# Designing a minibinder for a bacterial universal stress protein

A phenylalanine on a long loop is the landmark of this site on a bacterial universal stress protein. Our binder is a 92-residue miniprotein.

Target sequence: MLDFRLILSPIDFSESSYRALRTADELARRYNADLHVLHVVPPVPLVELPPASGGASFDVKQYETELMKSYQQSLDEAIKKFVKPDIRVTKHLEMGDPAHEIVLVAEKIKPDVIVIATHGRTGLKRFLFGSVAEAVVRRSPCAVLTIPAH

Starting binder: QKFYYNLLLKHPGAQPFLLRQSEDPGVVTGATAIYKDGDEYYLTDIPQEGQEPVPLTDETIKALEKKLSEQFGAPVKVTRDPKDPNRYKVEV

Here is the predicted structure of the unmutated complex.
């Protein structure tokens, strides 16, 4: 018999991930569980392009600072919007390969279930989103509940 | 600057896509995001406070198509959006 006391819900701020978060909220309420909400900031490639795209320097440190602030704000807003106020919530913001970091967090906090969205498998969706849930299912130390994209 | 936060509100699932580097060693010239709008994907510049978006030239668009096609292992097309000069449609 499954007994959910701690639930991990990774999100990427897509509508599919918000449906997964809403499901995780419902489970947390039903089982009186703690909810952990996680976003992983993936690596961004540095691409050499022709100089005609401009010569002004770009402040990378300011960019990274503002980006992390934006993700923190987005986590706060997602929780406010989709998670009931009486749920015990812990936020996580990690940097790295999404599937790897999700598994590392799951190994650390030992959730009873990971609730994660899948994405479509064609074109850019496959490149950007589609393999994370599949990799988590293969590598997870615990049960995984996948929420389909529709 | 709240640009990226507002982008996420308007286009769920938007994410940083790449950093642009000039031929000068160690000189980053910009950052882009990718997002879905309708059934299509778009690139847009992520401006810093007080800066204008960096327009892509035809030469840069062609170079970007080549590099992305190599990365995806499939043909990638990058075209200007006639309705919004600050974004570029991406097709695989």
């Amino acid at each position: 018999m499954l007994d959910f006391r701690l639930i991990l819900s990774p999100i990427d701020f897509s509508e599919s991930s918000y449906r997964a978060l809403r499901t995780a909220d419902e489970l947390a309420r039903r089982y009186n569980a703690d909810l952990h909400v996680l976003h992983v900031v993936p690596p961004v490639p540095l691409v050499e392009l022709p100089p005609a795209s401009g010569g002004a320097s770009f402040d990378v440190k300011q960019y990274e600072t503002e980006l992390m602030k934006s993700y923190q704000q987005s986590l706060d807003e997602a929780i406010k919007k989709f998670v009931k106020p009486d749920i015990r919530v812990t936020k996580h913001l990690e940097m790295g390969d999404p599937a790897h970091e999700i598994v590392l967090v799951a190994e650390k906090i030992k959730p009873d279930v990971i609730v994660i969205a899948t994405h479509g498998r064609t074109g850019l969706k496959r490149f950007l989103f589609g393999s994370v849930a599949e990799a988590v299912v293969r590598r997870s130390p615990c049960a995984v509940l996948t929420i389909p994209a529709h | 600057q709240k640009f990226y936060y507002n982008l996420l509100l308007k286009h769920p699932g938007a994410q940083p896509f790449l950093l642009r580097q000039s031929e000068d060693p160690g000189v980053v010239t910009g950052a882009t995001a990718i997002y879905k709008d309708g059934d299509e994907y778009y690139l847009t510049d992520i401006p810093q406070e007080g800066q204008e978006p960096v327009p892509l030239t035809d030469e840069t668009i062609k170079a970007l198509e080549k590099k992305l096609s190599e990365q995806f292992g499939a043909p990638v097309k990058v075209t200007r959006d006639p309705k919004d000069p600050n974004r570029y449609k991406v097709e695989v």

Every structure and outcome here comes from computation, and no affinity has been measured. Each design mutates the parent sequence, the best binder so far, and is compared with it. Mutations always refer to the binder and come in groups, so their individual effects are inferences.

## The first strand and its neighbors

We begin with leucine 18 to phenylalanine, glutamine 48 to valine and valine 90 to methionine: no predicted gain or loss, so the parent stays. On the first strand, Leu18 only grazes the target, whereas the new ring lies against target Val44, Leu46, Phe58, Val60 and Tyr63. Binder Val48, however, loses glutamine's hydrogen bond to the target's Asp59 backbone. Gain and loss may cancel.

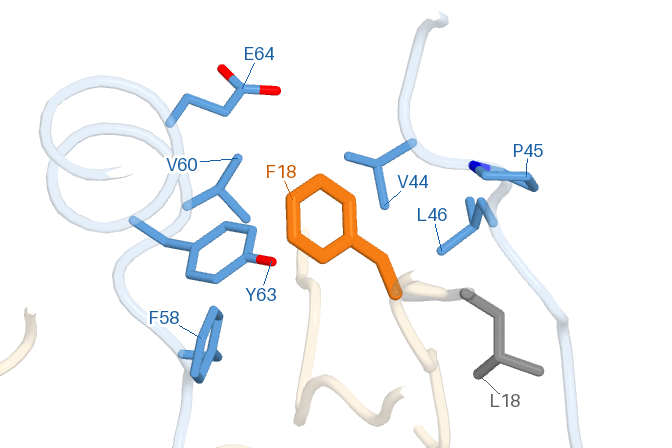
Leucine 18 to phenylalanine near target Val44, Leu46 and Phe58, with the old binder overlaid on the new pose (old side chain gray, new orange, target blue). Dashes in these pictures mark polar contacts in a single prediction; the description keeps to bonds found in a majority of the models.

With phenylalanine 17 to leucine, valine 28 to tyrosine and glutamate 59 to glutamine, the design is predicted to perform far worse than the parent. No reliable complex emerges. The parent's loop residue Val28 rests on target Phe58 and Val60, where tyrosine might be too bulky.

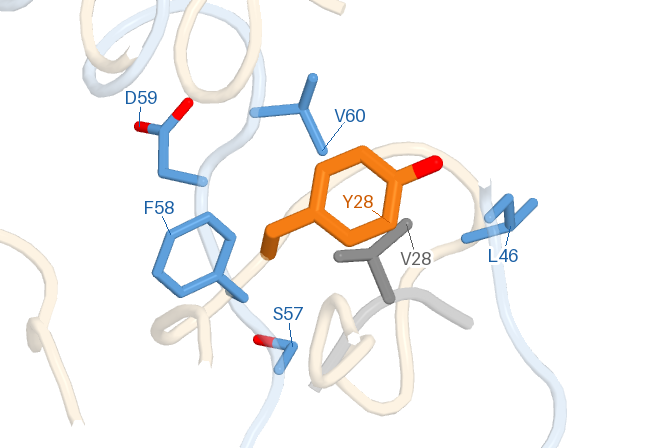
Valine 28 to tyrosine, overlaid on the parent's pose, near target Phe58 and Val60.

Changing glutamine 21 to aspartate, glutamate 23 to tyrosine and glutamate 49 to leucine probably gives an equally good binder, and the parent stays. Binder Tyr23 meets target Pro51, as glutamate did. Binder Leu49 removes a like-charge pairing with target Glu66 and touches Gln62, with no net benefit.

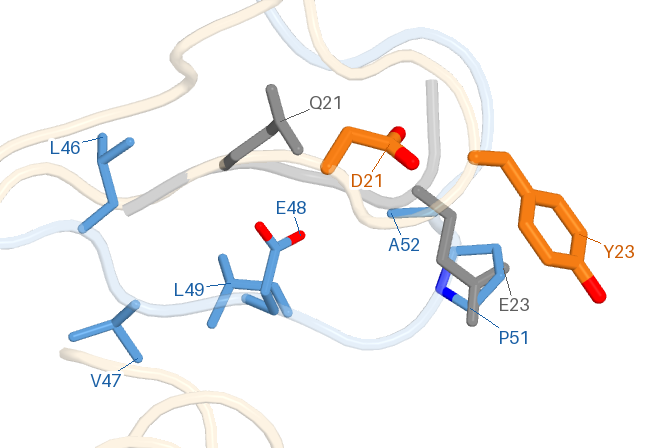
Glutamine 21 to aspartate and glutamate 23 to tyrosine near target Leu49, Pro51 and Ala52.

Upon mutating leucine 18 to isoleucine, glycine 30 to asparagine and tyrosine 41 to asparagine, the complex is predicted to form far less readily. Its geometry is too uncertain to interpret. The parent's Tyr41, on the third strand, covers target Leu124, a job for which small, polar asparagine seems poorly suited.

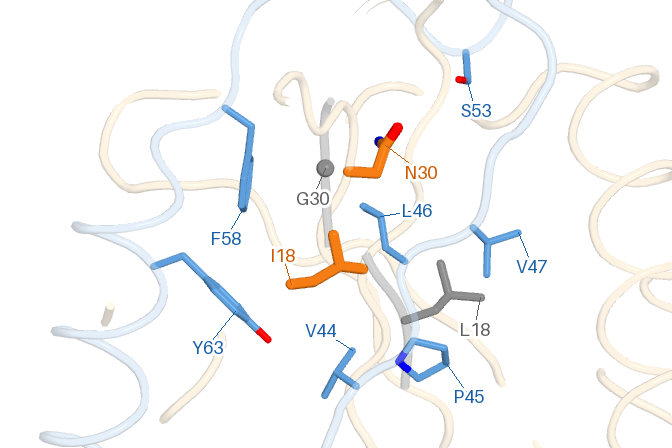
Leucine 18 to isoleucine and glycine 30 to asparagine, overlaid on the parent's pose, near target Val44 and Phe58.

Next come leucine 18 to histidine, isoleucine 46 to phenylalanine and lysine 67 to arginine: a design to drop, with much weaker predicted binding. It has no dependable placement. In the parent, Ile46 meets target Tyr63 and Lys67 meets target Val47. Larger replacements might disturb either contact, while histidine brings polarity to a greasy patch.

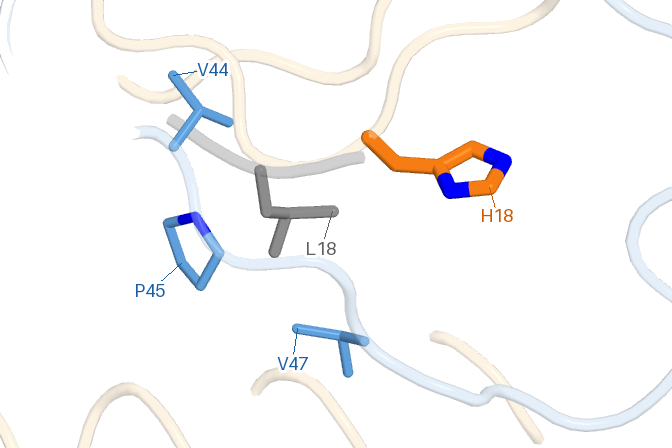
Leucine 18 to histidine, overlaid on the parent's pose, near target Val44, Pro45 and Val47.

A design with phenylalanine 17 to glutamate, glutamine 21 to tyrosine and leucine 64 to methionine is expected to perform far below the parent. The model cannot place it convincingly. The parent's Phe17 brushes target Val44 and Pro45, nonpolar residues that offer a carboxylate no partner.

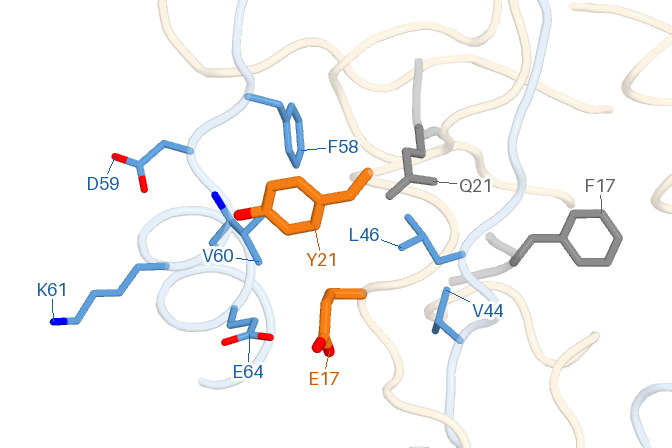
Glutamine 21 to tyrosine and phenylalanine 17 to glutamate, overlaid on the parent's pose, near target Val44, Leu46 and Phe58.

Mutating valine 28 to alanine, lysine 36 to leucine and phenylalanine 72 to methionine probably yields a weaker binder. Binder Ala28 keeps its backbone hydrogen bond to target Phe58 but no longer reaches Val60. Binder Met72 still meets target Leu124 and Phe127, and position 36 stays outside the interface. Reduced nonpolar coverage may be the cost.

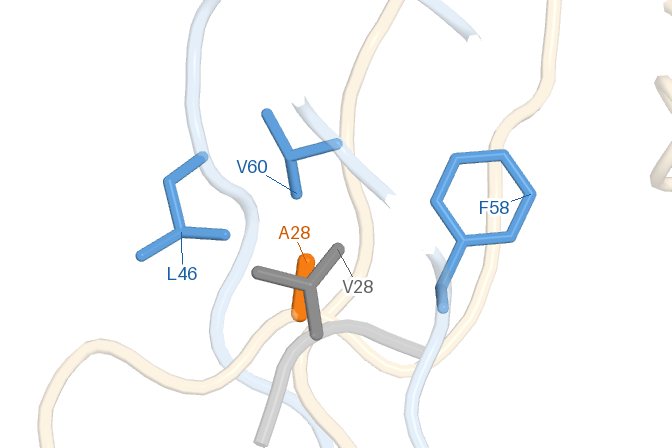
Valine 28 to alanine beside target Leu46, Phe58 and Val60.

## The helices and adjoining contacts

With tyrosine 4 to leucine, glutamine 15 to isoleucine and glutamine 71 to tyrosine, the modelled complex forms more readily, and this design becomes the parent. On the first helix, Tyr4 touched only target Leu67, whereas leucine also reaches Tyr63 and Glu66. Nearby, binder Tyr5 gains a backbone hydrogen bond to target Ser70, and binder Leu8 meets target Leu67.

Both glutamines made only glancing contact. Now binder Ile15 rests on target Lys125, and binder Tyr71 on target Pro45 and Leu128. Any of these closer fits could contribute.

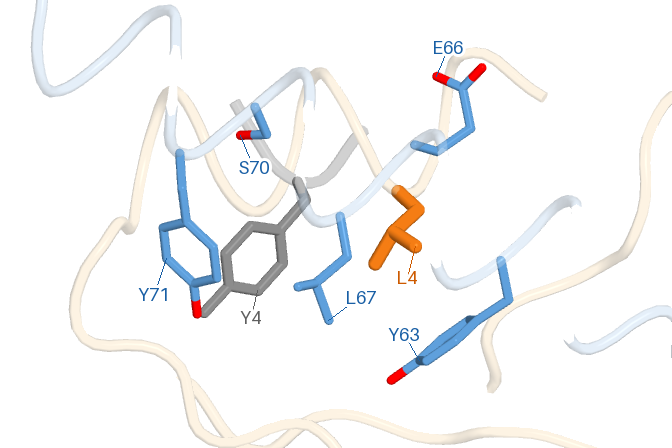
Tyrosine 4 to leucine against target Tyr63, Glu66 and Leu67.

Now take arginine 20 to tyrosine, alanine 63 to lysine and lysine 67 to tyrosine: weaker predicted binding, so the design is dropped. Binder Tyr20 preserves the backbone pairing with target Val47 and Leu49 but loses arginine's salt bridge to Glu48. The other mutations add contacts with target Leu49 and Pro45, apparently too little compensation.

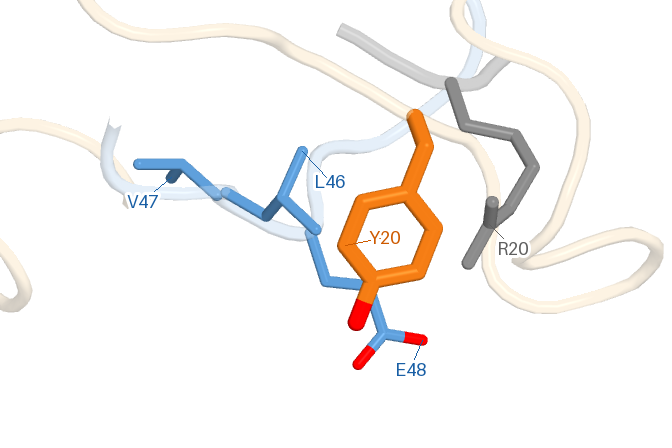
Arginine 20 to tyrosine beside target Leu46, Val47 and Glu48.

Combining leucine 9 to lysine, glutamine 21 to aspartate and glutamate 23 to aspartate gives worse predicted performance than the parent. Binder Lys9 loses leucine's contacts with target Ser70 and Gln73, and binder Asp21 loses the backbone hydrogen bond to target Ala52. Since Asp21 appeared earlier without net harm, the loosened first helix may matter more.

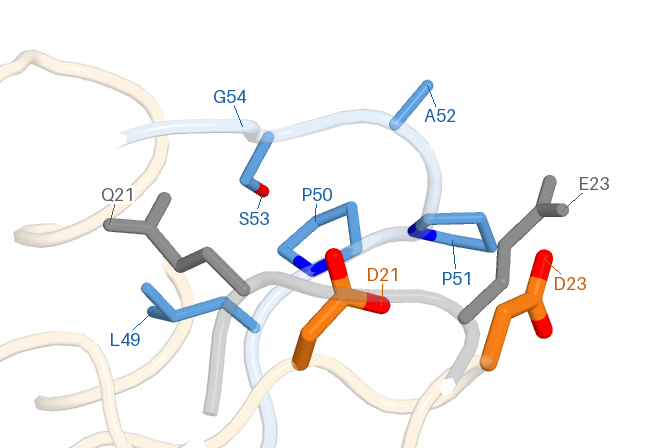
Glutamine 21 to aspartate and glutamate 23 to aspartate near target Leu49, Pro51 and Ala52.

The design with glutamine 1 to lysine, phenylalanine 17 to tyrosine and valine 28 to phenylalanine is probably a much weaker binder. Binder Tyr17 moves from target Pro45 and Val47 toward Leu67 and Tyr71, hydrogen bonding to the latter, and binder Phe28 adds target Pro45. Meanwhile, binder positions 1, 5 and 8 lose contacts with the target helix. The new interactions may come at that helix contact's expense.

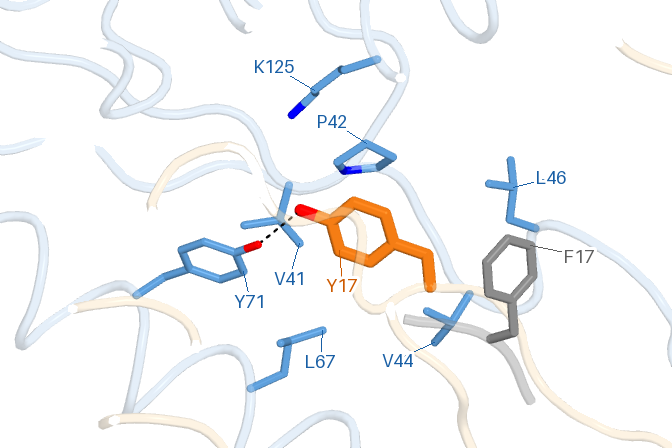
Phenylalanine 17 to tyrosine among target Val44, Leu46, Leu67 and Tyr71.

## The loops around the edge

Upon changing glutamine 1 to serine, glycine 13 to methionine and alanine 74 to valine, the complex is expected to form more readily, giving a new parent. Glycine has no side chain to offer, but binder Met13 reaches target Phe13 and Ser14. Binder Val74 keeps the contact with target Phe127, while binder Ser1 largely withdraws from target Gln62 and Glu66. Extra nonpolar burial plausibly explains the gain.

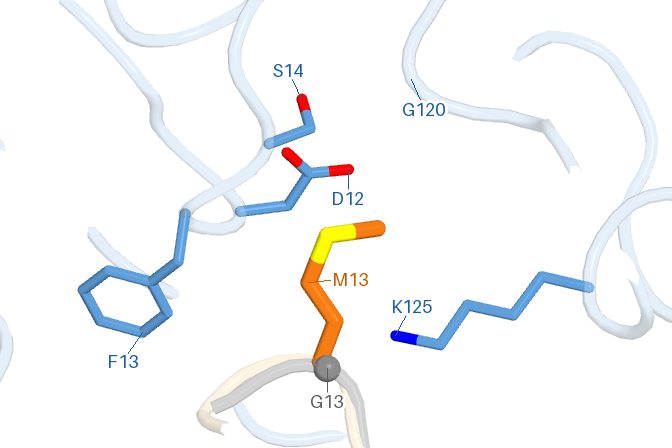
Glycine 13 to methionine near target Asp12, Phe13 and Ser14.

Next are valine 27 to glutamate, leucine 56 to phenylalanine and threonine 60 to aspartate: stronger predicted binding, so this design becomes the parent. Binder Phe56 reaches target Leu49, where leucine made no lasting contact. Binder Glu27 leaves target Ser57, and binder Asp60 only skims the surface. Binder Gln21 and Gln51 gain hydrogen bonds to the target backbone at Pro50 and Ser57, while binder Val28 loses its bond to Phe58. The target loop may be better seated overall.

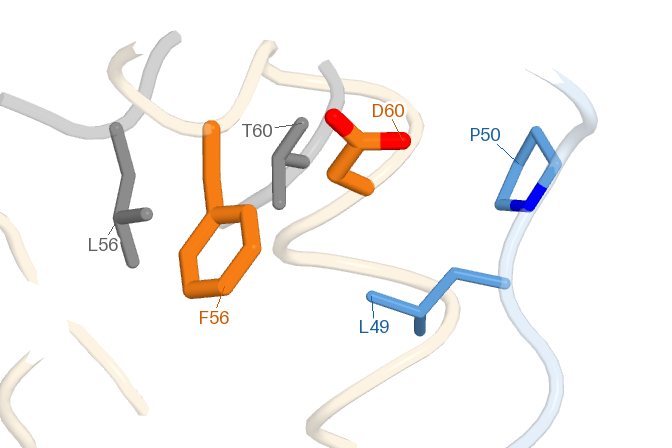
Threonine 60 to aspartate and leucine 56 to phenylalanine near target Leu49 and Pro50.

With serine 1 to histidine, phenylalanine 56 to isoleucine and phenylalanine 72 to tyrosine, the design is predicted to underperform the parent. Binder Ile56 loses target Leu49, supporting a role for the ring. Binder Tyr72 retains target Leu124, Phe127 and Leu128, though its hydroxyl may suit that oily patch poorly.

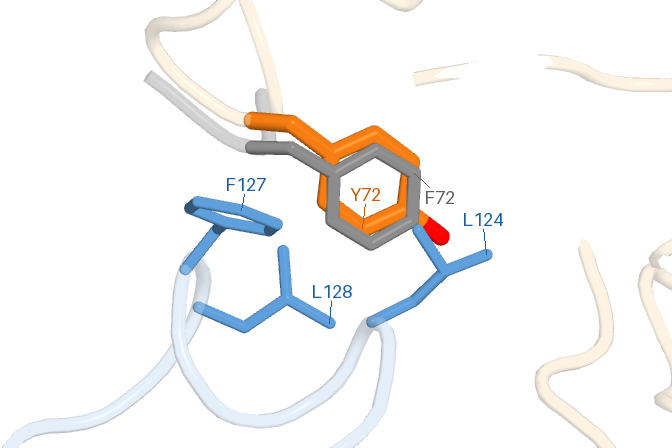
Phenylalanine 72 to tyrosine against target Leu124, Phe127 and Leu128.

## Along the paired strands

Mutating tyrosine 5 to lysine, proline 16 to tyrosine and leucine 19 to isoleucine probably makes a far weaker binder. No trustworthy arrangement is found. In the parent, Tyr5 lies along target Lys69, Ser70 and Gln73, Pro16 meets target Val44, and Leu19 meets target Val47 and Leu49. Lysine beside Lys69 could be repelled, but the cause remains open.

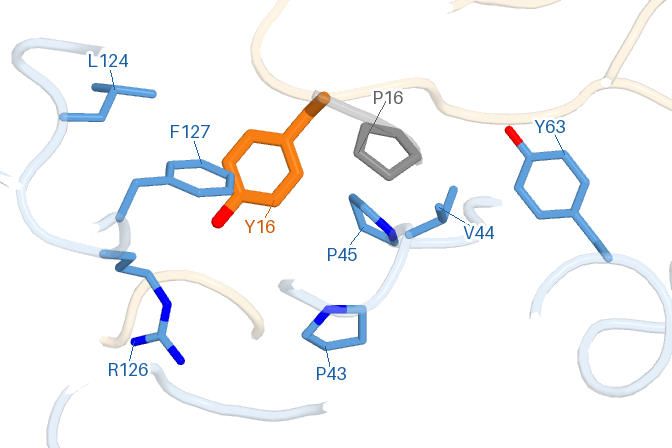
Proline 16 to tyrosine near target Pro43, Val44 and Pro45.

After proline 12 to alanine, glutamine 21 to leucine and valine 28 to isoleucine, the modelled complex forms far less readily. The binder's position is unresolved. Leucine cannot reproduce Gln21's hydrogen bond to the target's Pro50 backbone, and alanine may loosen the loop that meets target Phe13.

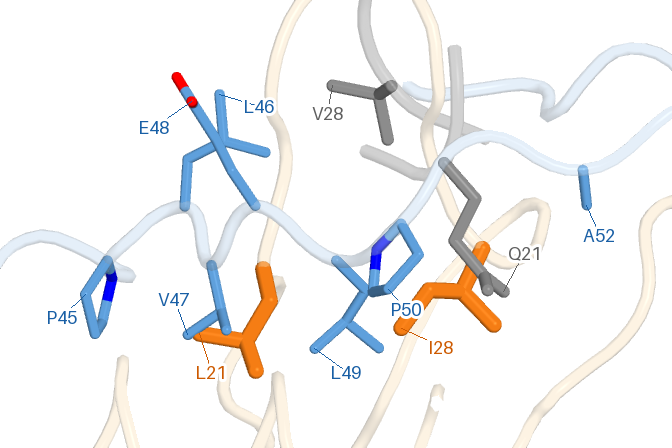
Glutamine 21 to leucine and valine 28 to isoleucine, overlaid on the parent's pose, near target Leu46, Leu49 and Pro50.

Consider arginine 20 to tryptophan, lysine 67 to glycine and tyrosine 71 to phenylalanine: much poorer predicted binding, and the design is set aside. No credible complex is available to inspect. Tryptophan cannot form a salt bridge with target Glu48, and glycine both removes the side chain touching target Val47 and may destabilize the binder's second helix.

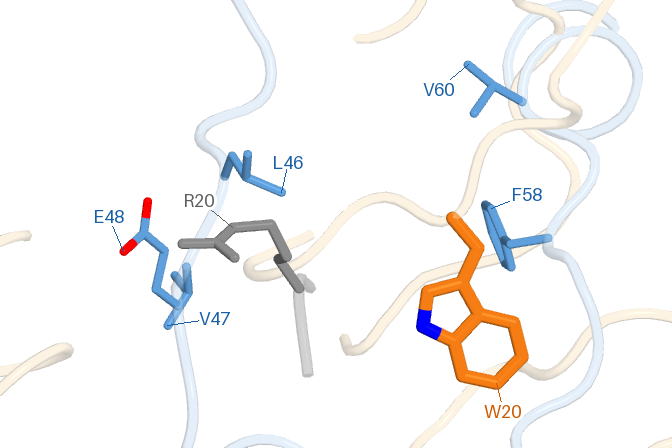
Arginine 20 to tryptophan, overlaid on the parent's pose, near target Leu46, Val47 and Glu48.

With leucine 4 to asparagine, arginine 20 to methionine and alanine 31 to valine, the design is expected to perform far worse than the parent. Binder Asn4 leaves the target helix, and binder Tyr5 loses its contacts there too. Binder Met20 keeps the strand pairing without the salt bridge, while binder Val31 retains target Phe58 and Tyr63. The helix and charge losses probably compound.

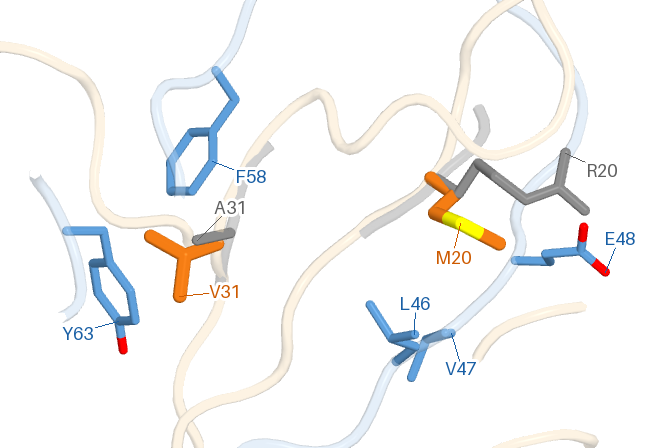
Arginine 20 to methionine and alanine 31 to valine near target Glu48, Phe58 and Tyr63.

## The whole interface

The best design carries Ser1, Leu4, Met13, Ile15, Glu27, Phe56, Asp60, Tyr71 and Val74. It is predicted to bind far better than the starting sequence, with a confidently modelled interface.

Final binder: SKFLYNLLLKHPMAIPFLLRQSEDPGEVTGATAIYKDGDEYYLTDIPQEGQEPVPFTDEDIKALEKKLSEYFGVPVKVTRDPKDPNRYKVEV

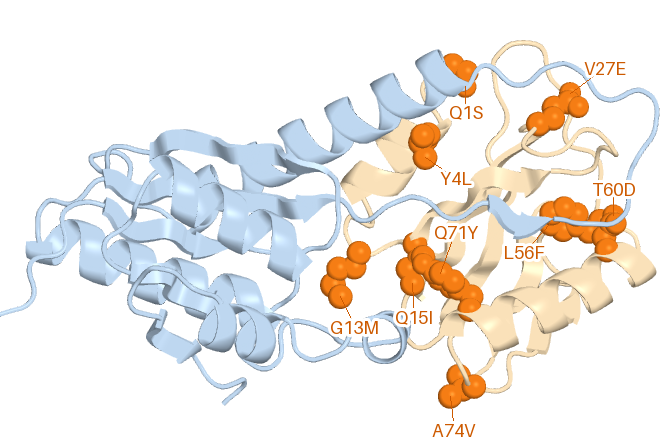
The final complex, with the target pale blue, the binder pale orange and side chains that differ from the start as orange spheres.

The predictions favor a binder strand whose residues 18 to 20 pair with the backbone of target Pro45, Val47 and Leu49. It presents nonpolar side chains at positions 16 to 19 and an arginine at 20 for target Glu48, followed by Gln21 to bond with the loop backbone.

Around this strand, the models favor hydrophobic coverage. Binder Leu4, Tyr5, Leu8 and Leu9 lie along the target helix from Tyr63 to Gln73. Compact Val28 and Ala31 meet target Phe58, Phe56 covers target Leu49, and Met13 reaches target Phe13. The binder's aromatic Tyr41, Tyr71 and Phe72 share the patch formed by target Leu124, Phe127 and Leu128.

The predictions argue against polar replacements at binder positions 4, 9 and 41, against losing the charge at 20, and against replacing Phe17, Val28 or Phe72, although each was tested only alongside other mutations. They also discourage adding local contacts when the first helix loses its hold in exchange.